Let's begin with a phenylalanine. It sits on a helix of our target, a DUF6876 domain-containing protein from Cyanobacteriota, and hydrophobic side chains from our 68-residue minibinder gather around its ring.

Here is the target: MTESDLYQFTGTSQWYPHPLGLLYTDGVLYLAERGGAFWLLDAIASWQFDPRIRFDPMLQRIQFWKLTVNSDRSAVLICERDLDDVVVTQEIPFTDFPLGSVTIYCQSGVLLLPSEH

And here is the starting binder: EIYIEYESDDAVIMVTKKGDITYVLLFYKGNVYLYALEEETEDNYILYDIIGGKYVTVKELKELIKLQ

Modelled complex:
Amino acid sequence: MTESDLYQFTGTSQWYPHPLGLLYTDGVLYLAERGGAFWLLDAIASWQFDPRIRFDPMLQRIQFWKLTVNSDRSAVLICERDLDDVVVTQEIPFTDFPLGSVTIYCQSGVLLLPSEH
Amino acid sequence: EIYIEYESDDAVIMVTKKGDITYVLLFYKGNVYLYALEEETEDNYILYDIIGGKYVTVKELKELIKLQ
Repeated sequence: MTESDLYQFTGTSQWYPHPLGLLYTDGVLYLAERGGAFWLLDAIASWQFDPRIRFDPMLQRIQFWKLTVNSDRSAVLICERDLDDVVVTQEIPFTDFPLGSVTIYCQSGVLLLPSEH
Repeated sequence: EIYIEYESDDAVIMVTKKGDITYVLLFYKGNVYLYALEEETEDNYILYDIIGGKYVTVKELKELIKLQ
């Protein structure tokens, strides 16, 4: 899976349910399956219950989730409310995620790729 | 529906049920952990760490958050 593979997704044919209440698009399903990244969806869905996210009206409309993978195979997952406005940070000790970074939007309870926005 | 099972200065455990699965969320020192509660035997429970992809005992969970 490459970054160019993700750019092919410009919309979605259907929405898929996550057990914790989010929906996700065809592009996010592709990312999860080909990137081995269902754990990332699980983390984002779990974070929806944190009071800093749950009770913020801006974050209920749109959230910017960014995973950055370090050269030592550790990673950092952040949620931003707006540019450079980080709300939560999660350190991930190890991942085999195949890209150096990826961004996922959570828009009104739907996970989607930036290219699908 | 979600409810708080445990809360301290550095740990929050929330529980929610979706369908037949009980989920346990742990927020600890800026991290989130997600478990599915499973019955190992009729009176014994074990946690499946969904993000980590492995089973975790109640003892292991207590050690993670240093409940002594």

That phenylalanine is the target's Phe49. It shares a helical surface with Trp39, Asp42, Ala43, Ser46 and Trp47. Nearby, the target offers the loop residues Pro19, Leu20 and Asp50, and a strand carrying Thr89 and Gln90. The binder meets this site mainly with its third and fourth strands and the loop holding its Ile50 and Ile51.

Keep in mind that every structure and binding effect here is computed, with nothing measured. Each round makes one edit to the best design so far, which I'll call the template.

## Round 1: V32Q

With V32Q installed, the design is predicted to prove an inferior binder. Val32, on the binder's fourth strand, rests against the target's Ser46 and Trp47 and makes a backbone hydrogen bond to Gln90. With glutamine, the binder can't be placed reliably. A long, polar side chain probably suits this spot beside a tryptophan poorly, and we keep valine.

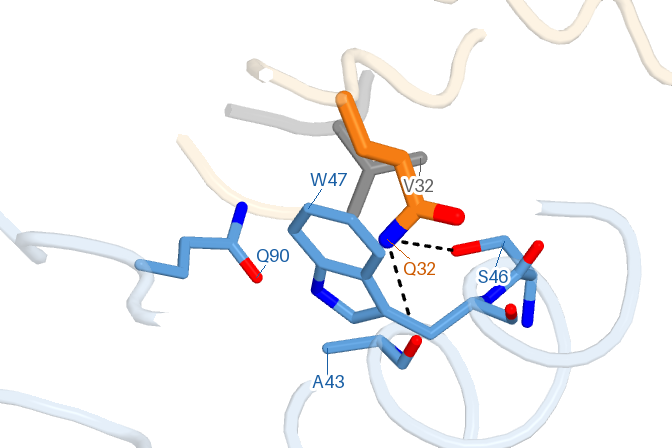
V32Q beside Ala43, Ser46, Trp47 and Gln90, with the old side chain gray, the new one orange and the target's residues blue. Dashes in these pictures mark polar contacts in a single prediction; only those that persist from model to model count as bonds in the text.

## Round 2: M14A

The M14A variant is expected to bind the target worse than the template. Met14, on the binder's second strand, only grazes the target's Phe49, yet cutting it back to a methyl group leaves the binding mode uncertain. So light a contact hardly explains the loss, though methionine may also support its neighbours in the binder.

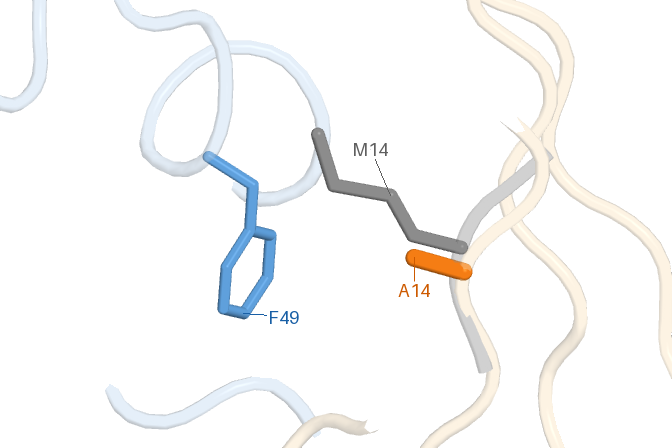
M14A next to the target's Phe49.

## Round 3: L34R

In this binder, L34R reduces predicted binding. Leu34, on the fourth strand, lies against the target's Leu20, a simple pairing of hydrocarbon side chains. The arginine variant has no well-defined position on the target. My inference is that a long, charged side chain is costly to bury here, so leucine stays.

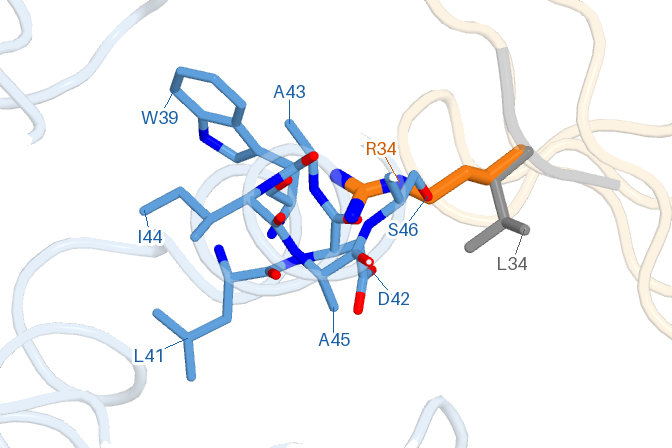
The L34R variant laid onto the earlier design's pose, with the target's Trp39 and Leu41 through Ser46.

## Round 4: M14I

By the model's reckoning, the M14I variant is a weaker binder than the template. Methionine brushes the target's Phe49, while isoleucine yields no dependable complex. Being hydrophobic is apparently not enough. Isoleucine branches close to the backbone and, like alanine, may lack the flexible reach of methionine.

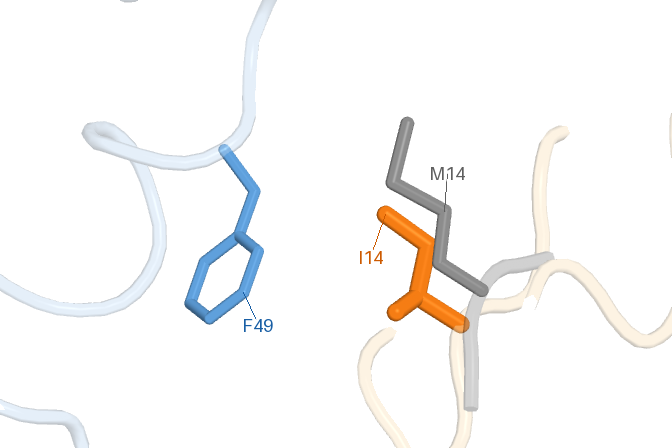
M14I, with the target's Phe49 alongside.

## Round 5: F27Y

With F27Y installed, we get a poorer binder in the prediction. Phe27, on the binder's third strand, nestles against the target's Trp47, Phe49 and Asp50. Tyrosine adds only a hydroxyl, yet the docking becomes uncertain. Perhaps there is no room for it, or it sheds water without finding a hydrogen-bond partner. We're still on the starting design.

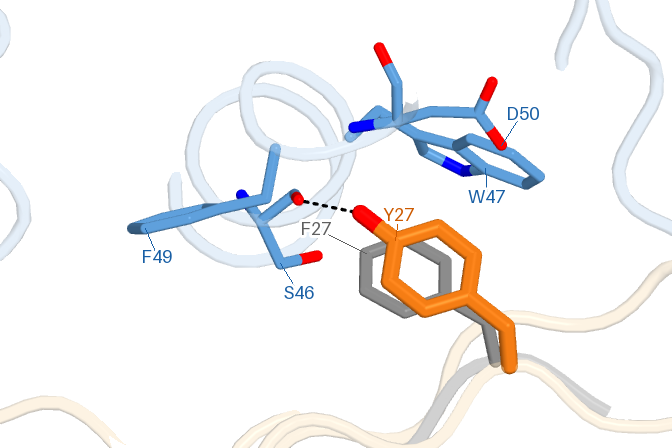
F27Y among the target's Ser46, Trp47, Phe49 and Asp50.

## Round 6: N31S

The N31S variant is predicted to bind the target better. Asn31, on the binder's fourth strand, hydrogen-bonds to the backbone of the target's Glu91, whereas serine settles against Gln90. That may complement the backbone bond that the binder's Val32 makes next door. Notice that giving up a hydrogen bond need not hurt, since exposed polar groups can bond to water instead. Ser31 joins the template.

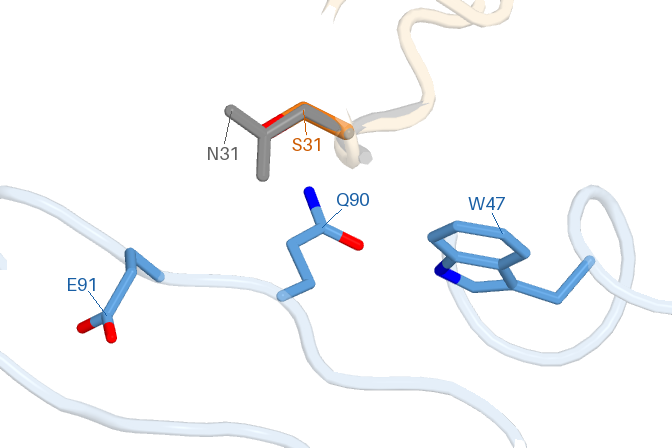
N31S near the target's Trp47, Gln90 and Glu91.

## Round 7: V32N

In this binder, V32N sharply reduces computed binding. In our new template, Val32 touches the target's Ala43 as well as Ser46 and Trp47, and keeps its backbone bond to Gln90. Asparagine gives no trustworthy arrangement. It is close to valine in size, so its polarity and different shape are the likelier problems.

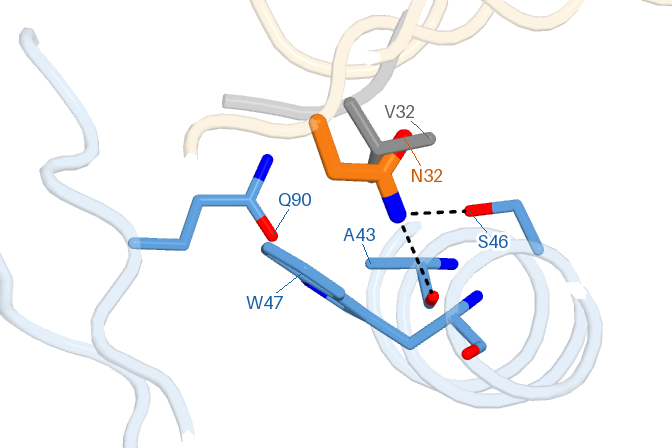
V32N facing the target's Ala43, Ser46, Trp47 and Gln90.

## Round 8: G52M

By the model's reckoning, the G52M variant is about as good a binder as the template. Position 52 lies in a binder loop, and neither glycine nor methionine makes lasting contact with the target. The added hydrophobic surface seems to have nothing to work against, so we keep glycine.

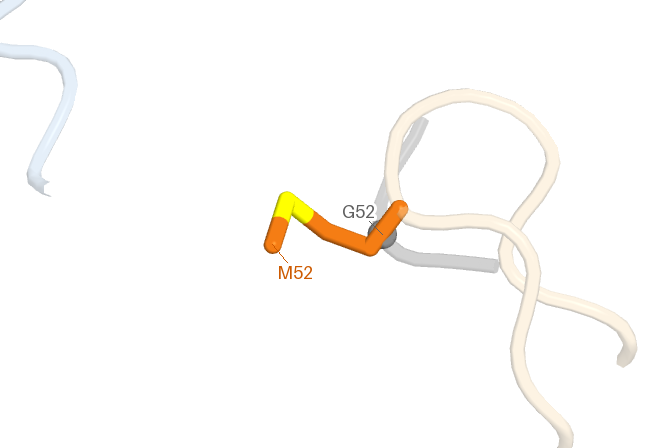
G52M, with no target residue close enough to be drawn.

## Round 9: V32K

With V32K installed, the design is expected to prove a far inferior binder. Valine's fit against the target's Ala43, Ser46 and Trp47 gives way to a poorly defined complex. Lysine brings both length and charge, and presumably its amino group can't stay hydrated where valine tucks in.

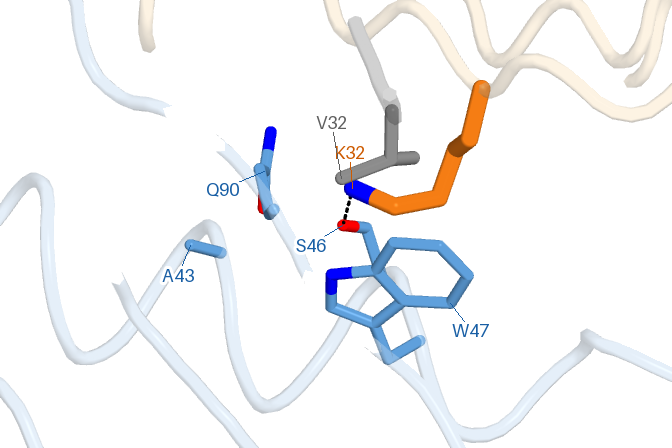
V32K with the target's Ala43, Ser46, Trp47 and Gln90.

## Round 10: S31Q

The S31Q variant is modelled to bind about as well as the template. Serine's contact with the target's Gln90 is exchanged for hydrogen bonds to the backbone of Thr89 and Glu91. Elsewhere, the binder's Lys18 meets the target's Pro19, and the binder's Ile50 takes over from Ile51 against the target's Asp42. These trades appear to balance, so small size alone can't explain serine's earlier advantage. Ser31 stays.

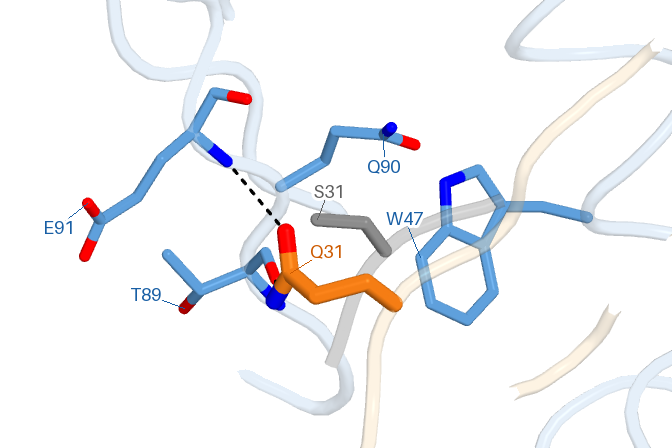
S31Q beside the target's Trp47, Thr89, Gln90 and Glu91.

## Round 11: L25V

Here, L25V reduces predicted binding. Leu25 extends from the binder's third strand to the target's Ser46 and Phe49, and with valine the placement becomes doubtful. Valine is generally comfortable in a strand, but it is a carbon shorter and may fail to span the gap to the helix.

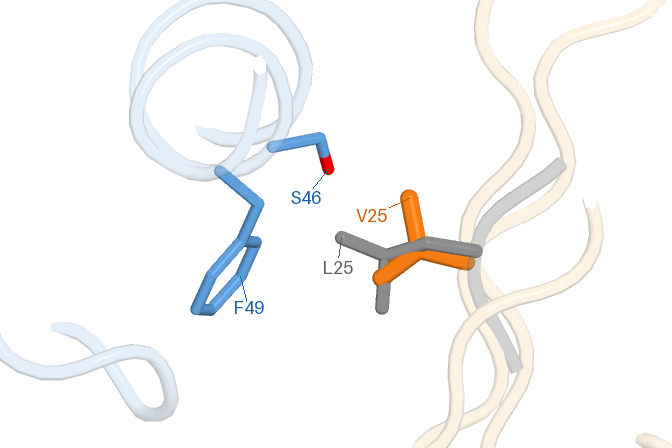
L25V opposite the target's Ser46 and Phe49.

## Round 12: V32H

The model reckons the V32H variant a much weaker binder than the template. Where valine fits against the target's Ala43, Ser46 and Trp47, histidine produces no convincing complex. You might imagine its ring stacking on the tryptophan, but it is probably too wide and too polar for this space.

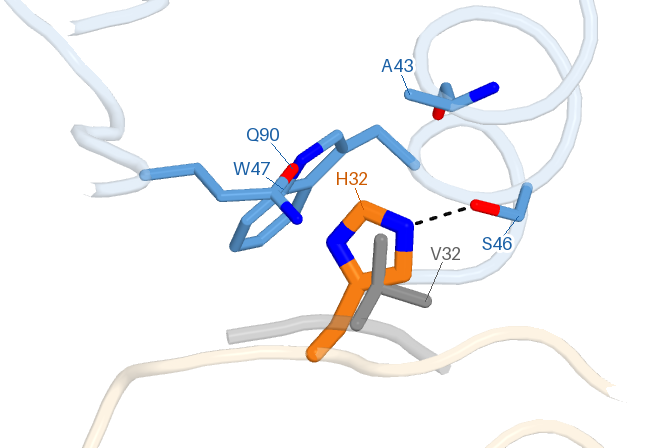
V32H near the target's Ala43, Ser46, Trp47 and Gln90.

## Round 13: L25R

With L25R installed, the prediction is a far inferior binder. Leucine covers the target's Ser46 and Phe49, while the arginine variant can't be positioned with any certainty. Arginine can pair with aromatic rings, but here it would likely push a charge into the hydrophobic cluster around Phe49. The template keeps leucine.

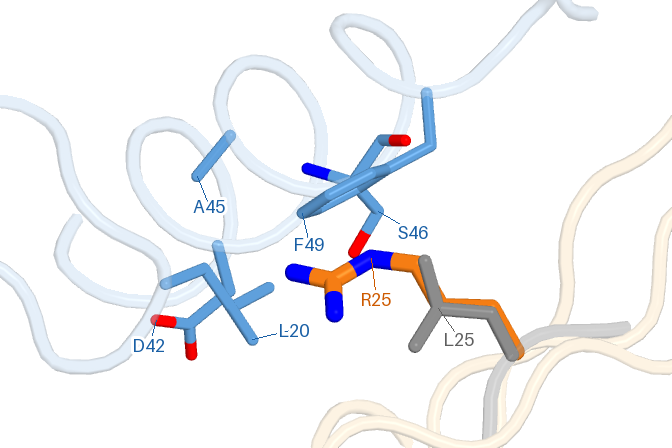
The L25R variant laid onto the earlier design's pose, with the target's Leu20, Asp42, Ala45, Ser46 and Phe49.

## Round 14: I50L

The I50L variant is predicted to bind the target far better. Ile50, in a binder loop, just skims the target's Asp42, and leucine lightly touches both Asp42 and Trp39. Farther away, the binder's Lys18 gains contact with the target's Pro19, while the binder's Tyr23 leaves the target's Leu20.

These small changes don't readily explain so large a gain. The two side chains are isomers, and moving the branch one carbon away from the backbone may let the loop, and the binder with it, sit more comfortably. We carry Leu50 forward alongside Ser31.

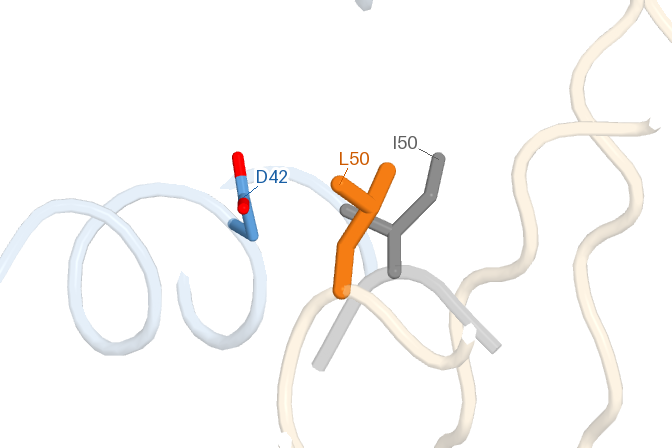
I50L next to the target's Asp42.

## Round 15: I51D

In this binder, I51D greatly reduces modelled binding. The loop residue Ile51 leans on the target's Asp42 and Ala43. Aspartate contacts the target's Trp39 instead and puts its negative charge close to Asp42. The binder's Met14 also loses its contact with Phe49, although Tyr23 regains the target's Leu20. Repulsion between the carboxylates, together with lost packing, is a plausible cause. We keep isoleucine.

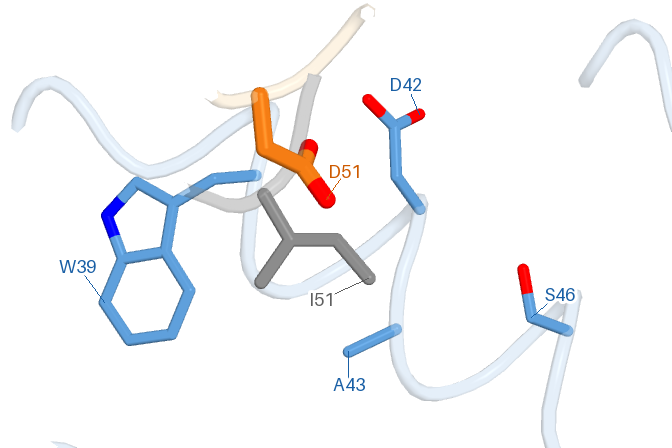
I51D among the target's Trp39, Asp42, Ala43 and Ser46.

## Round 16: L25Q

By the model's reckoning, the L25Q variant is a much weaker binder than the template. Leucine's contacts with the target's Ser46 and Phe49 give way to an unresolved binding mode. Glutamine has the reach that valine lacks, but its tip is polar. Taken with arginine, that suggests this position needs nonpolar character as well as length.

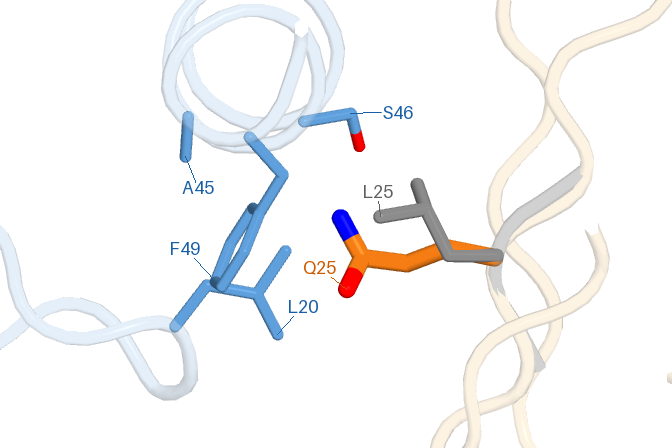
L25Q with the target's Leu20, Ala45, Ser46 and Phe49.

## Round 17: L50P

With L50P installed, the design is computed to be a far inferior binder. Leu50 makes only glancing contact with the target's Trp39 and Asp42, yet proline leaves the whole docking in doubt. Proline restricts the backbone and removes its amide hydrogen, so I suspect the loop's shape matters here, as the change from isoleucine to leucine also suggests.

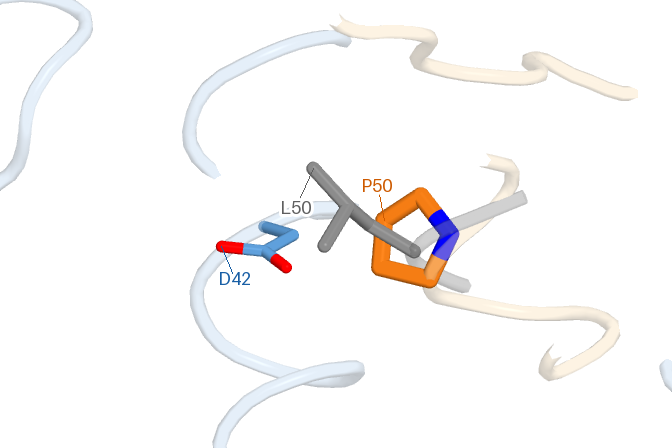
L50P beside the target's Asp42.

## Round 18: V32T

The V32T variant is expected to bind the target far worse. Threonine keeps valine's contacts with the target's Ser46 and Trp47, and the backbone bond to Gln90, though the binder's Ser31 no longer rests on Gln90. The shape is nearly the same, with a hydroxyl replacing a methyl. The likely cost is burying that hydroxyl, which fits the other polar replacements at this position. Similar contacts can hide quite different chemistry.

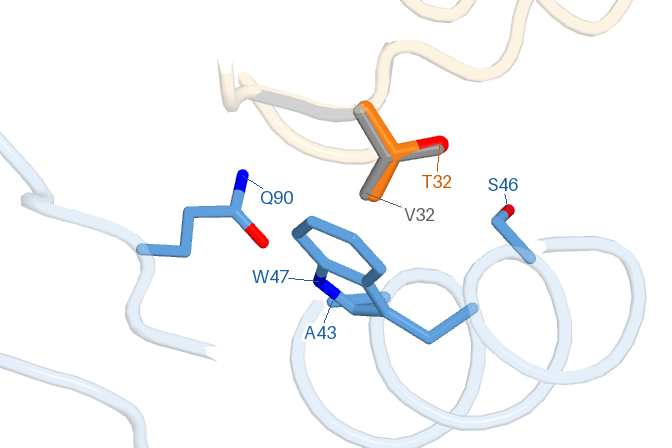
V32T against the target's Ala43, Ser46, Trp47 and Gln90.

## Round 19: F27W

In this binder, F27W strongly reduces predicted binding. Phenylalanine fits among the target's Trp47, Phe49 and Asp50, whereas tryptophan gives no reliable placement. Tyrosine's small addition hurts and this larger double ring hurts badly, which points to a space with little room beyond a plain phenyl ring. Phe27 stays.

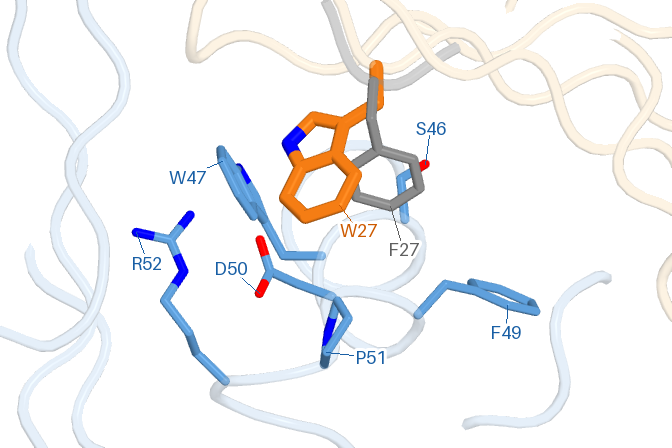
F27W with the target's Ser46, Trp47 and Phe49 through Arg52.

## What this target wants

Our best design is N31S+I50L, which is predicted to bind far better than the starting one and has a confidently modelled interface.

Here is its sequence: EIYIEYESDDAVIMVTKKGDITYVLLFYKGSVYLYALEEETEDNYILYDLIGGKYVTVKELKELIKLQ

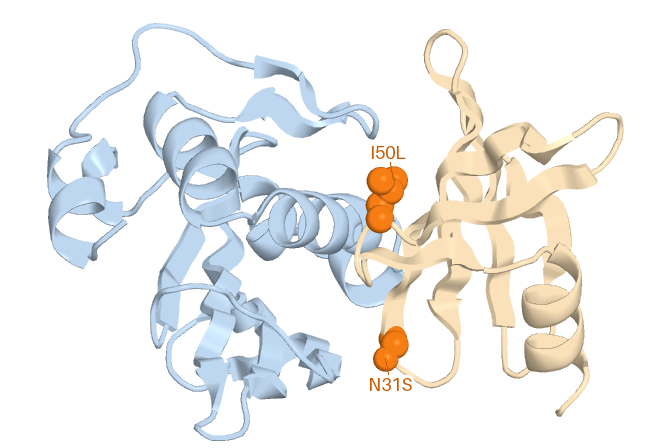
The whole final complex, with the target pale blue, the binder pale orange and the side chains changed by N31S+I50L as orange spheres.

So what do the predictions favor? At the centre, they favor closely fitted, nonpolar side chains over the target's Ser46, Trp47 and Phe49. On the binder, that means leucine at 25 for its reach, phenylalanine at 27 with nothing added to the ring, and a compact valine at 32, whose backbone also bonds to the target's Gln90. Every replacement we tried at 32 is polar or charged, so other nonpolar choices there remain untested.

Around that centre, they favor the binder's flexible Met14 near the target's Phe49, its Leu34 against the target's Leu20, and its Ile51 over the target's Asp42 and Ala43. The binder's Ile2 also touches Phe49, and its Lys18 and Tyr23 meet the target's Pro19, though no round tests them. At binder position 50, leucine is strongly preferred to isoleucine or proline despite its light contact. At 31, serine and glutamine do about equally well, and 52 accepts methionine without benefit.

Finally, the predictions argue against polar or charged groups in the hydrophobic contacts, an acid beside the target's Asp42, shorter side chains at binder positions 14 and 25, larger rings at 27 and proline at 50. And take the conservative edits seriously, because here moving one branch or swapping one methyl for a hydroxyl makes a large difference to predicted binding.